The starting design is a 63-residue minibinder that lays a strand along an exposed strand of its target, a short-chain dehydrogenase/reductase (SDR) from core chlorophytes.

Target: MQLRKRCTLQVAWLHFEQRVKVNLTAAFLLTEVLAPLMPPGDASVIHISSTRALQSEPNSEGYGAAKAGLVGLTHAQAASLAGVARVNCVCPGWIDTSGDAASLRPEDHAWHWTGSVGRPEDVAEIVAFLADGARSRFITGQQFVVDGGVSRRMTYPE

Starting design: MRIDIVEEEGGRHIWAEVSDDDDEDNGSLIFFRFPRNHRVSPESVREIIERLLRRLFGDDDDD

The predicted pose of the binder on its target:
């Protein structure tokens, strides 16, 4: 009982810390390294978060906390980097990176109000827009959900 | 933790992909666009990042 309890807590702690390190701490540190290399101008930083900043499954506390933390990091960095870089984040939903259309079922596509599971191009297009100061000059500190409407769907118990 | 740097547009665009050694689905992605006519060497950026991460999170036995 005592041994099992201590091992379980330490394992849970290390797992949580690893999720935060990879998904949140690294994003901060990378920006701390790269931002000083940016002369004042039209630089842009874009964090790729997730709809898991807004929705969760069981047993995802570290990942959810980290992805939600990127939303806060985004507007904090937008403030710190004012005059140097705009900072925004994108929260993708389900993006099919497999290259295997047969792995997706019609109901997977129909779950999305836009008619299909997302593609990498759906994320790339919003990143290109946010990166381009000629198009997004007045946009910084913001979160952009790219998920085909899934996170706006109401779900009812059966 | 592993960090992969991918450059585009002659070093003006930097994608940083952060990966978990034990869970390939656990990772993050950050995009940086440098101002017009400014370029950074991806190798220099990767070297700086690797040194920083080694000092903060890594073992010191491979100096």
């Amino acid at each position: 009982m005592q041994l099992r309890k201590r091992c379980t807590l330490q394992v849970a702690w290390l797992h949580f810390e690893q999720r935060v390190k990879v998904n949140l701490t690294a994003a901060f540190l990378l920006t701390e390294v790269l931002a000083p290399l940016m002369p004042p101008g039209d630089a842009s930083v874009i964090h790729i978060s997730s709809t898991r900043a807004l929705q969760s499954e069981p047993n995802s506390e570290g990942y959810g906390a980290a992805k939600a933390g990127l939303v806060g990091l985004t507007h904090a960095q937008a403030a710190s980097l004012a005059g140097v870089a705009r900072v925004n984040c994108v929260c993708p939903g389900w993006i099919d990176t497999s290259g295997d259309a047969a792995s997706l079922r019609p109901e997977d596509h129909a779950w999305h109000w836009t008619g299909s599971v997302g593609r990498p191009e759906d994320v790339a297009e919003i990143v290109a827009f946010l990166a381009d100061g000629a198009r997004s000059r007045f946009i910084t500190g913001q979160q952009f959900v790219v998920d085909g409407g899934v996170s706006r769907r109401m779900t009812y118990p059966e | 933790m592993r960090i992969d740097i991918v450059e585009e547009e002659g070093g003006r665009h930097i994608w940083a992909e952060v990966s978990d050694d034990d869970d390939e689905d656990n990772g993050s992605l950050i995009f940086f666009r440098f101002p017009r006519n400014h370029r950074v060497s991806p190798e220099s950026v990767r070297e700086i990042i690797e040194r920083l991460l080694r000092r903060l999170f890594g073992d010191d036995d491979d100096d």

Binder L29, F31 and R33, in the third strand, make backbone hydrogen bonds with target I48, I46 and S44. Binder F32, F34 and the helix cover a hydrophobic surface that includes target L30, V33, L34 and M38, while binder D20 and D23 form salt bridges with target R19. All structures and binding effects here are model predictions, and experiments might show otherwise.

In trial 1, the F31->H variant is predicted to bind tighter than the start. The histidine keeps the backbone bond to target I46 and still touches V127, but gives up side-chain contact with I46 and A131. Nearby, binder R33 gains a salt bridge with target D42. A smaller, more polar ring may suit this edge of the sheet, and the variant becomes the working design.

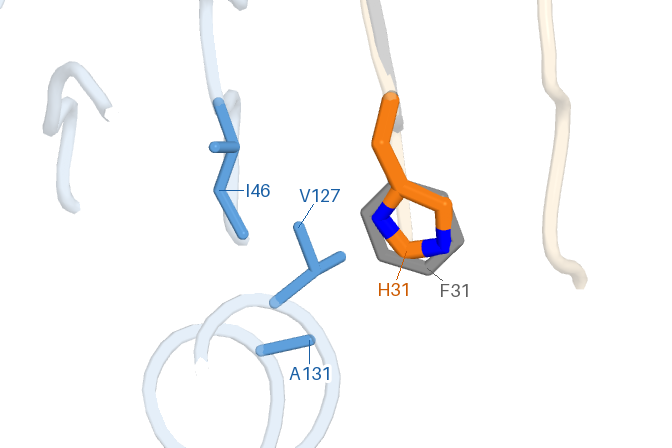
F31->H beside target I46, V127 and A131, with the old side chain gray, the new one orange and target residues blue. Dashes in these pictures mark polar contacts in a single prediction; the description keeps to bonds found in a majority of the models.

Trial 2 applies F34->H + P35->K and yields a far looser predicted binder. The original pair rests against target M38, P39, D42 and A43, whereas the variant cannot be placed reliably. Lost hydrophobic cover is a plausible cause, but the two changes cannot be separated.

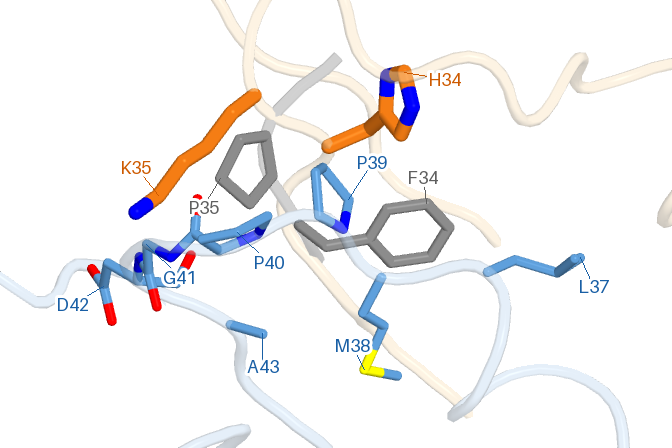
F34->H + P35->K, overlaid on the earlier pose, near target M38, P39, D42 and A43.

For predicted binding, I30->V in trial 3 is about neutral. Valine keeps the contact with target A27 and also touches H47. Both side chains are branched and suit a strand, so the missing carbon seems to matter little. Isoleucine stays.

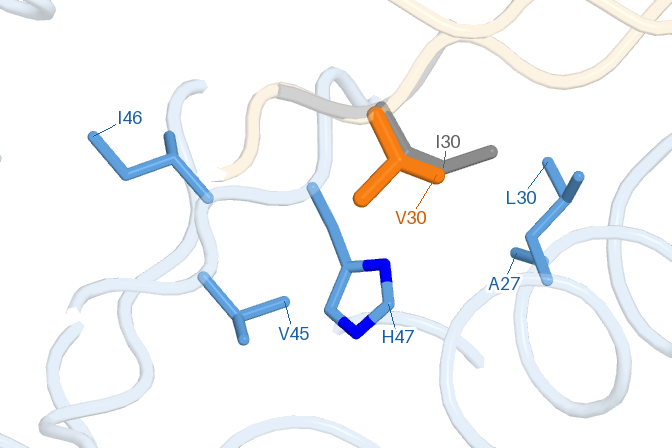
I30->V near target A27, L30 and H47.

In trial 4, F32->Y weakens modelled binding. The ring still sits among target L30, T31, L34 and V45, and now reaches M38 and hydrogen-bonds to T31. Those bonds may not repay the cost of burying a hydroxyl in a largely hydrophobic pocket, and phenylalanine is retained.

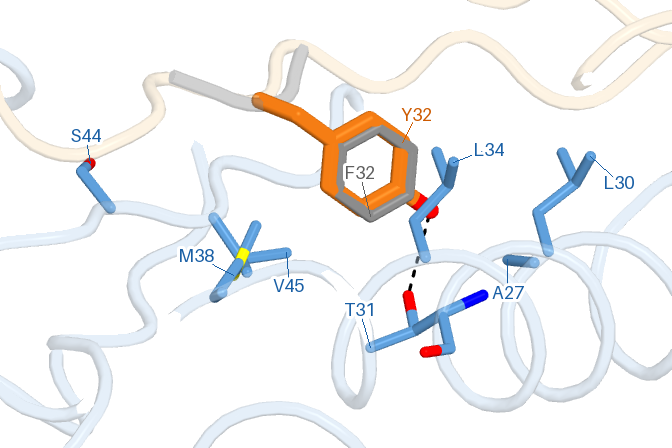
F32->Y among target L30, T31, L34, M38 and V45.

Against the working design, the P35->L variant of trial 5 is predicted to bind far more weakly. Proline touches target P39 and D42, while leucine keeps only D42. Trading the P39 contact for a greasy side chain beside a carboxylate could be unfavorable, though that hardly explains so large a drop.

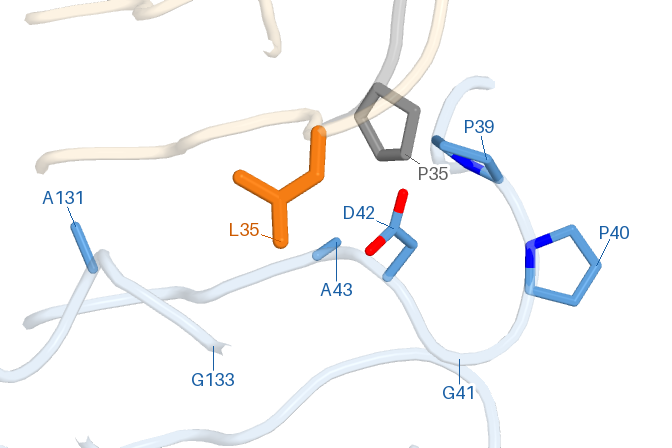
P35->L beside the target loop from P39 to D42.

Trial 6, D20->E + I48->F, gives a much looser binder in the model. Glutamate preserves the salt bridge with target R19 and adds contact with V22, and phenylalanine meets target V33 as isoleucine did. Binder L52 loses target L29, perhaps because the ring crowds the helix, but neither change can be blamed individually.

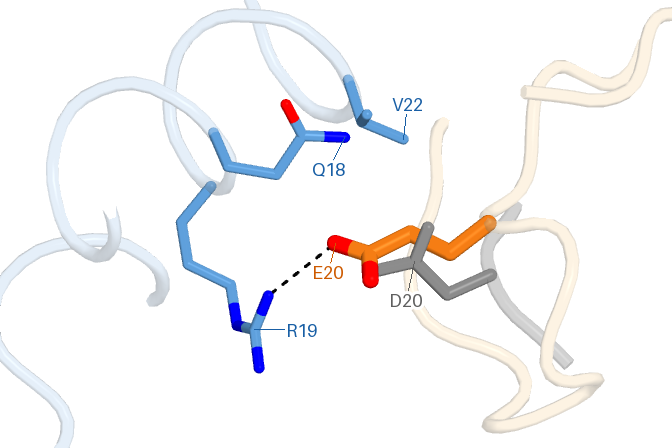
D20->E near target Q18, R19 and V22.

In trial 7, I30->Q + F32->Q is severely detrimental to predicted binding. The original side chains cover target A27 and the pocket around L30, L34 and V45. With amides in their place no dependable pose emerges, probably because polar groups are a poor match for this hydrophobic surface.

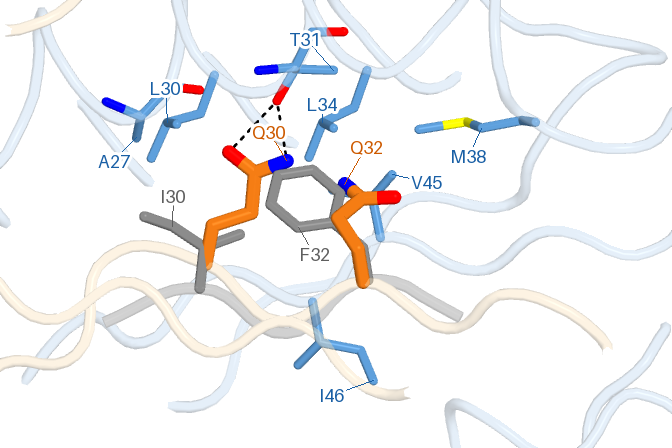
I30->Q + F32->Q near target A27, L30, T31, L34 and V45.

Making L29->F + I48->V in trial 8 weakens computed binding. Binder F29 keeps the backbone bond and side-chain contact with target I48, and binder V48 still touches target V33. Binder L56, however, loses target K21 and A26. The helix may sit less well, though either change could be responsible.

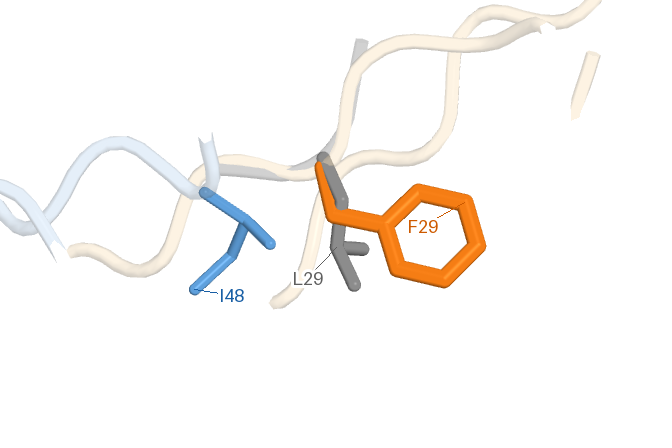
L29->F beside target I48.

The G11->F variant in trial 9 is expected to bind tighter than the working design. Glycine, in the second strand, has no lasting contact with the target, while the ring lies against target D42. The added surface probably accounts for the gain, and F11 is carried forward.

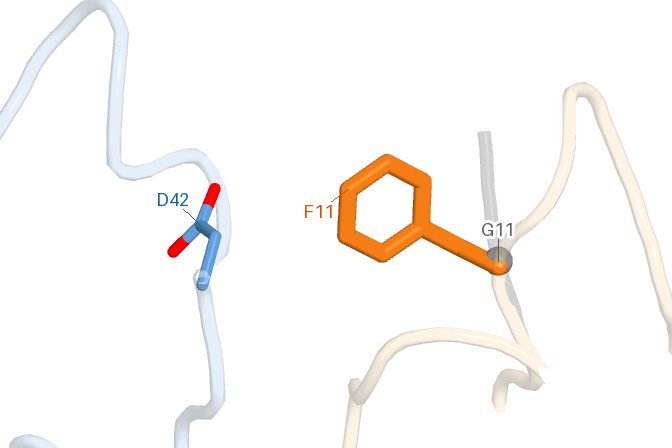
G11->F beside target D42.

Trial 10 applies I30->V again, now with F11 present, and yields about the same predicted binding. Either side chain touches target A27, so the site again appears tolerant of a slightly smaller hydrophobe. The working design keeps isoleucine.

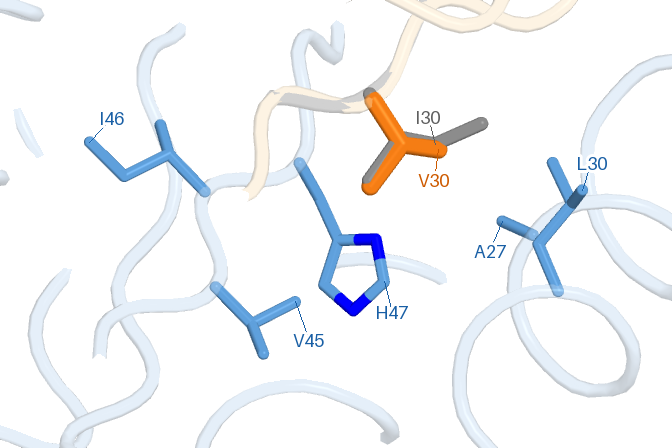
I30->V near target A27, V45 and H47.

For modelled binding, D23->N in trial 11 is essentially neutral. Neutralizing this binder loop residue removes its salt bridge with target R19 and leaves it without a persistent partner. The ion pair apparently contributes little, as is common where water competes, but aspartate stays.

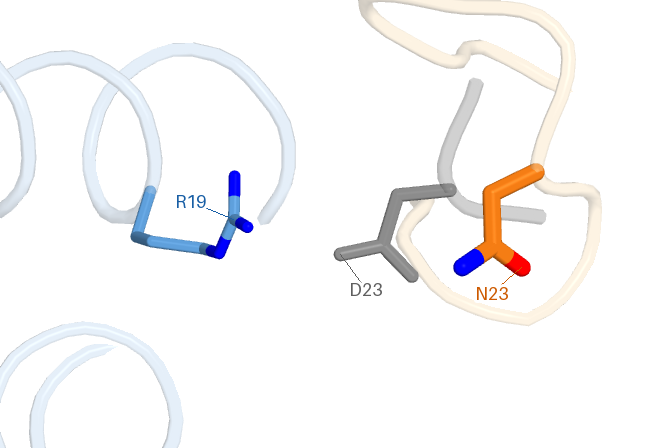
D23->N beside target R19.

In trial 12, F11->Y + R36->E leaves predicted binding about as it is and is not adopted. Tyrosine lies against target D42 as phenylalanine does, and binder residue 36 only grazes target P39 with either charge. Both changes seem tolerated, unless their effects cancel.

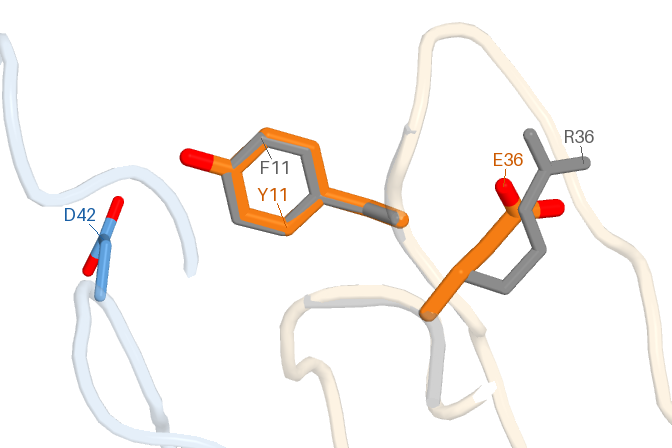
F11->Y + R36->E with target D42.

Compared with the working design, the F34->N variant of trial 13 binds far more weakly in the prediction. The ring covers target M38 and A43, whereas asparagine touches only P39. Binder H31 also loses target V127, and binder F32 loses target L30. This single change suggests that a large hydrophobe at 34 helps seat the whole strand.

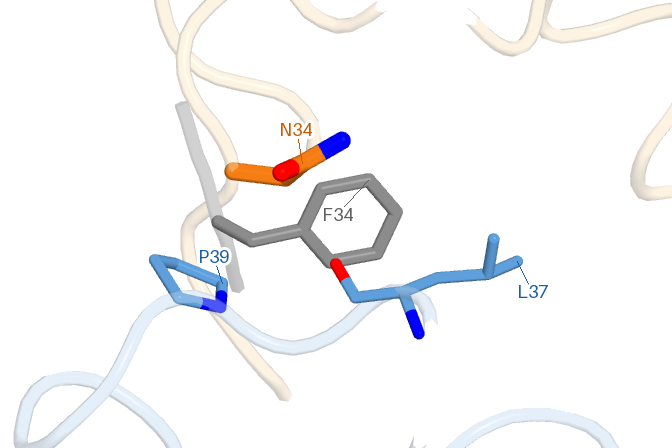
F34->N near target L37 and P39, with the old binder overlaid on the new pose.

Trial 14, F11->L, yields a looser predicted binder. Leucine does not sustain the contact with target D42. Since phenylalanine and tyrosine both make it, the reach or flat shape of a ring seems more useful here than hydrophobicity alone.

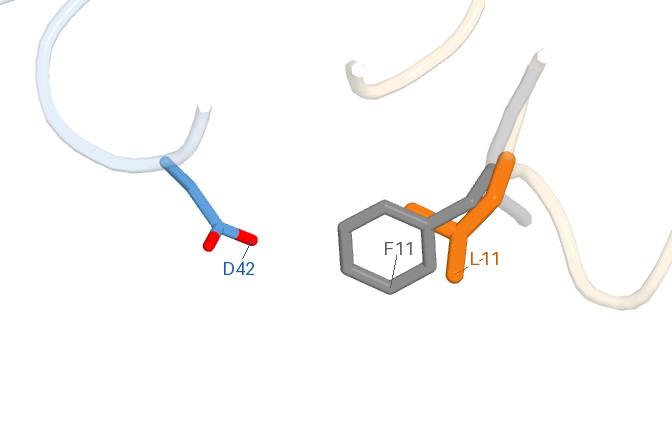
F11->L beside target D42.

In trial 15, A16->G + S28->D is about neutral for computed binding. Alanine only brushes target L30, and glycine has no regular partner. Binder residue 28 exchanges contact with target N23 for target I48. Neither original side chain appears critical, and the working design is unchanged.

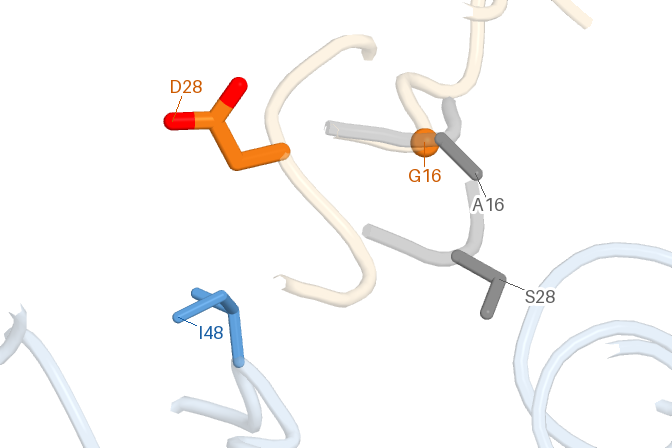
A16->G + S28->D with target I48, the old binder overlaid on the new pose.

Introducing G27->Q + F57->L in trial 16 strengthens predicted binding. Glycine's backbone bonds to target N23 and K67 give way to glancing contacts, and leucine keeps target K21 but loses V22. Meanwhile binder V18 and N26 gain contact with target V22, and N26 hydrogen-bonds to target N23. This end of the interface may settle more snugly, though neither change can be credited alone. Both join the working design.

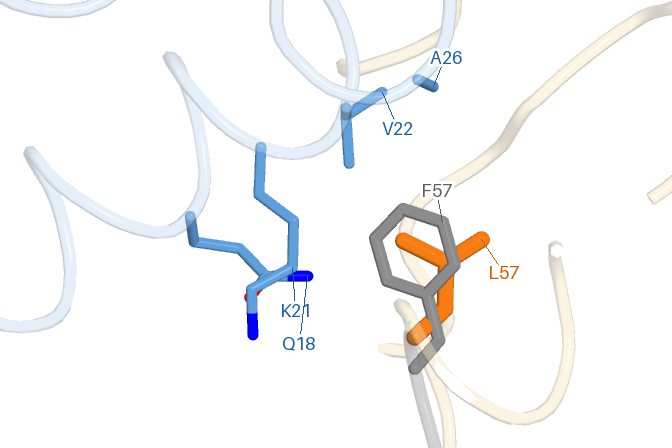
F57->L near target Q18, K21, V22 and A26.

The S28->G variant of trial 17 is predicted to bind about as well as the working design. Serine hydrogen-bonds to the backbone of target V22 and touches N23, while glycine merely skims both. That bond seems dispensable, though serine is kept.

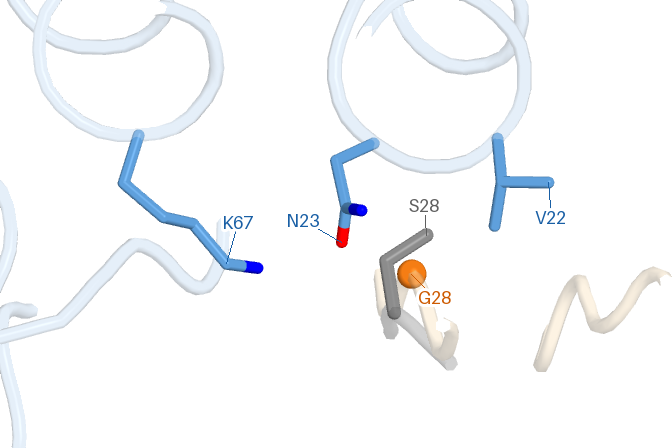
S28->G near target V22, N23 and K67.

Trial 18 applies P35->R and yields a roughly equivalent binder in the model, so proline stays. Arginine keeps target P39, loses G41 and forms a salt bridge with D42, while binder R33 loses its own bridge to that residue. One ion pair seems simply to replace another. Proline is therefore not essential, and arginine may fare better than leucine because it retains P39 and complements the charge.

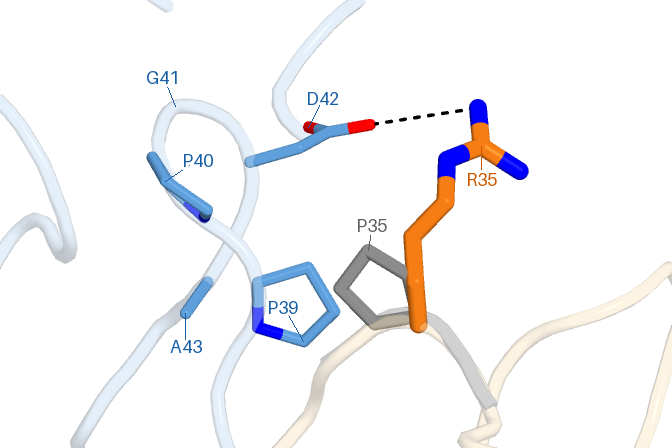
P35->R beside target P39, G41 and D42.

The best design overall is the one from trial 16, carrying G11->F + G27->Q + F31->H + F57->L. It is predicted to bind far better than the start, with a confidently modelled interface.

Final design: MRIDIVEEEGFRHIWAEVSDDDDEDNQSLIHFRFPRNHRVSPESVREIIERLLRRLLGDDDDD

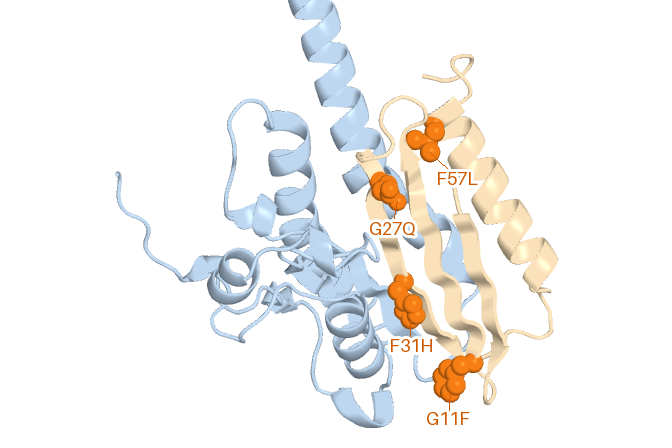
The final complex, with the target pale blue, the binder pale orange and side chains that differ from the start as orange spheres.

Against this target, the predictions favor a strand whose residues 29, 31 and 33 pair with target I48, I46 and S44, anchored by phenylalanines at binder 32 and 34. The first fills the pocket formed by target L30, T31, L34 and V45, and the second covers target M38 and A43. Polar replacements at either position fare poorly, even tyrosine at 32. Binder 30 accepts isoleucine or valine, 31 prefers histidine to phenylalanine, and 11 benefits from an aromatic ring against target D42. Position 35 accommodates proline or arginine, but leucine is best avoided.

The favored binder helix presents aliphatic side chains to target L29, L30, V33 and L34. Isoleucine is the safer choice at binder 48, although its replacements were tested only alongside other changes, and Q27 and L57 are supported only as a pair. The polar contacts of binder D23 and S28 appear optional, so the predictions put hydrophobic fit ahead of extra hydrogen bonds or salt bridges.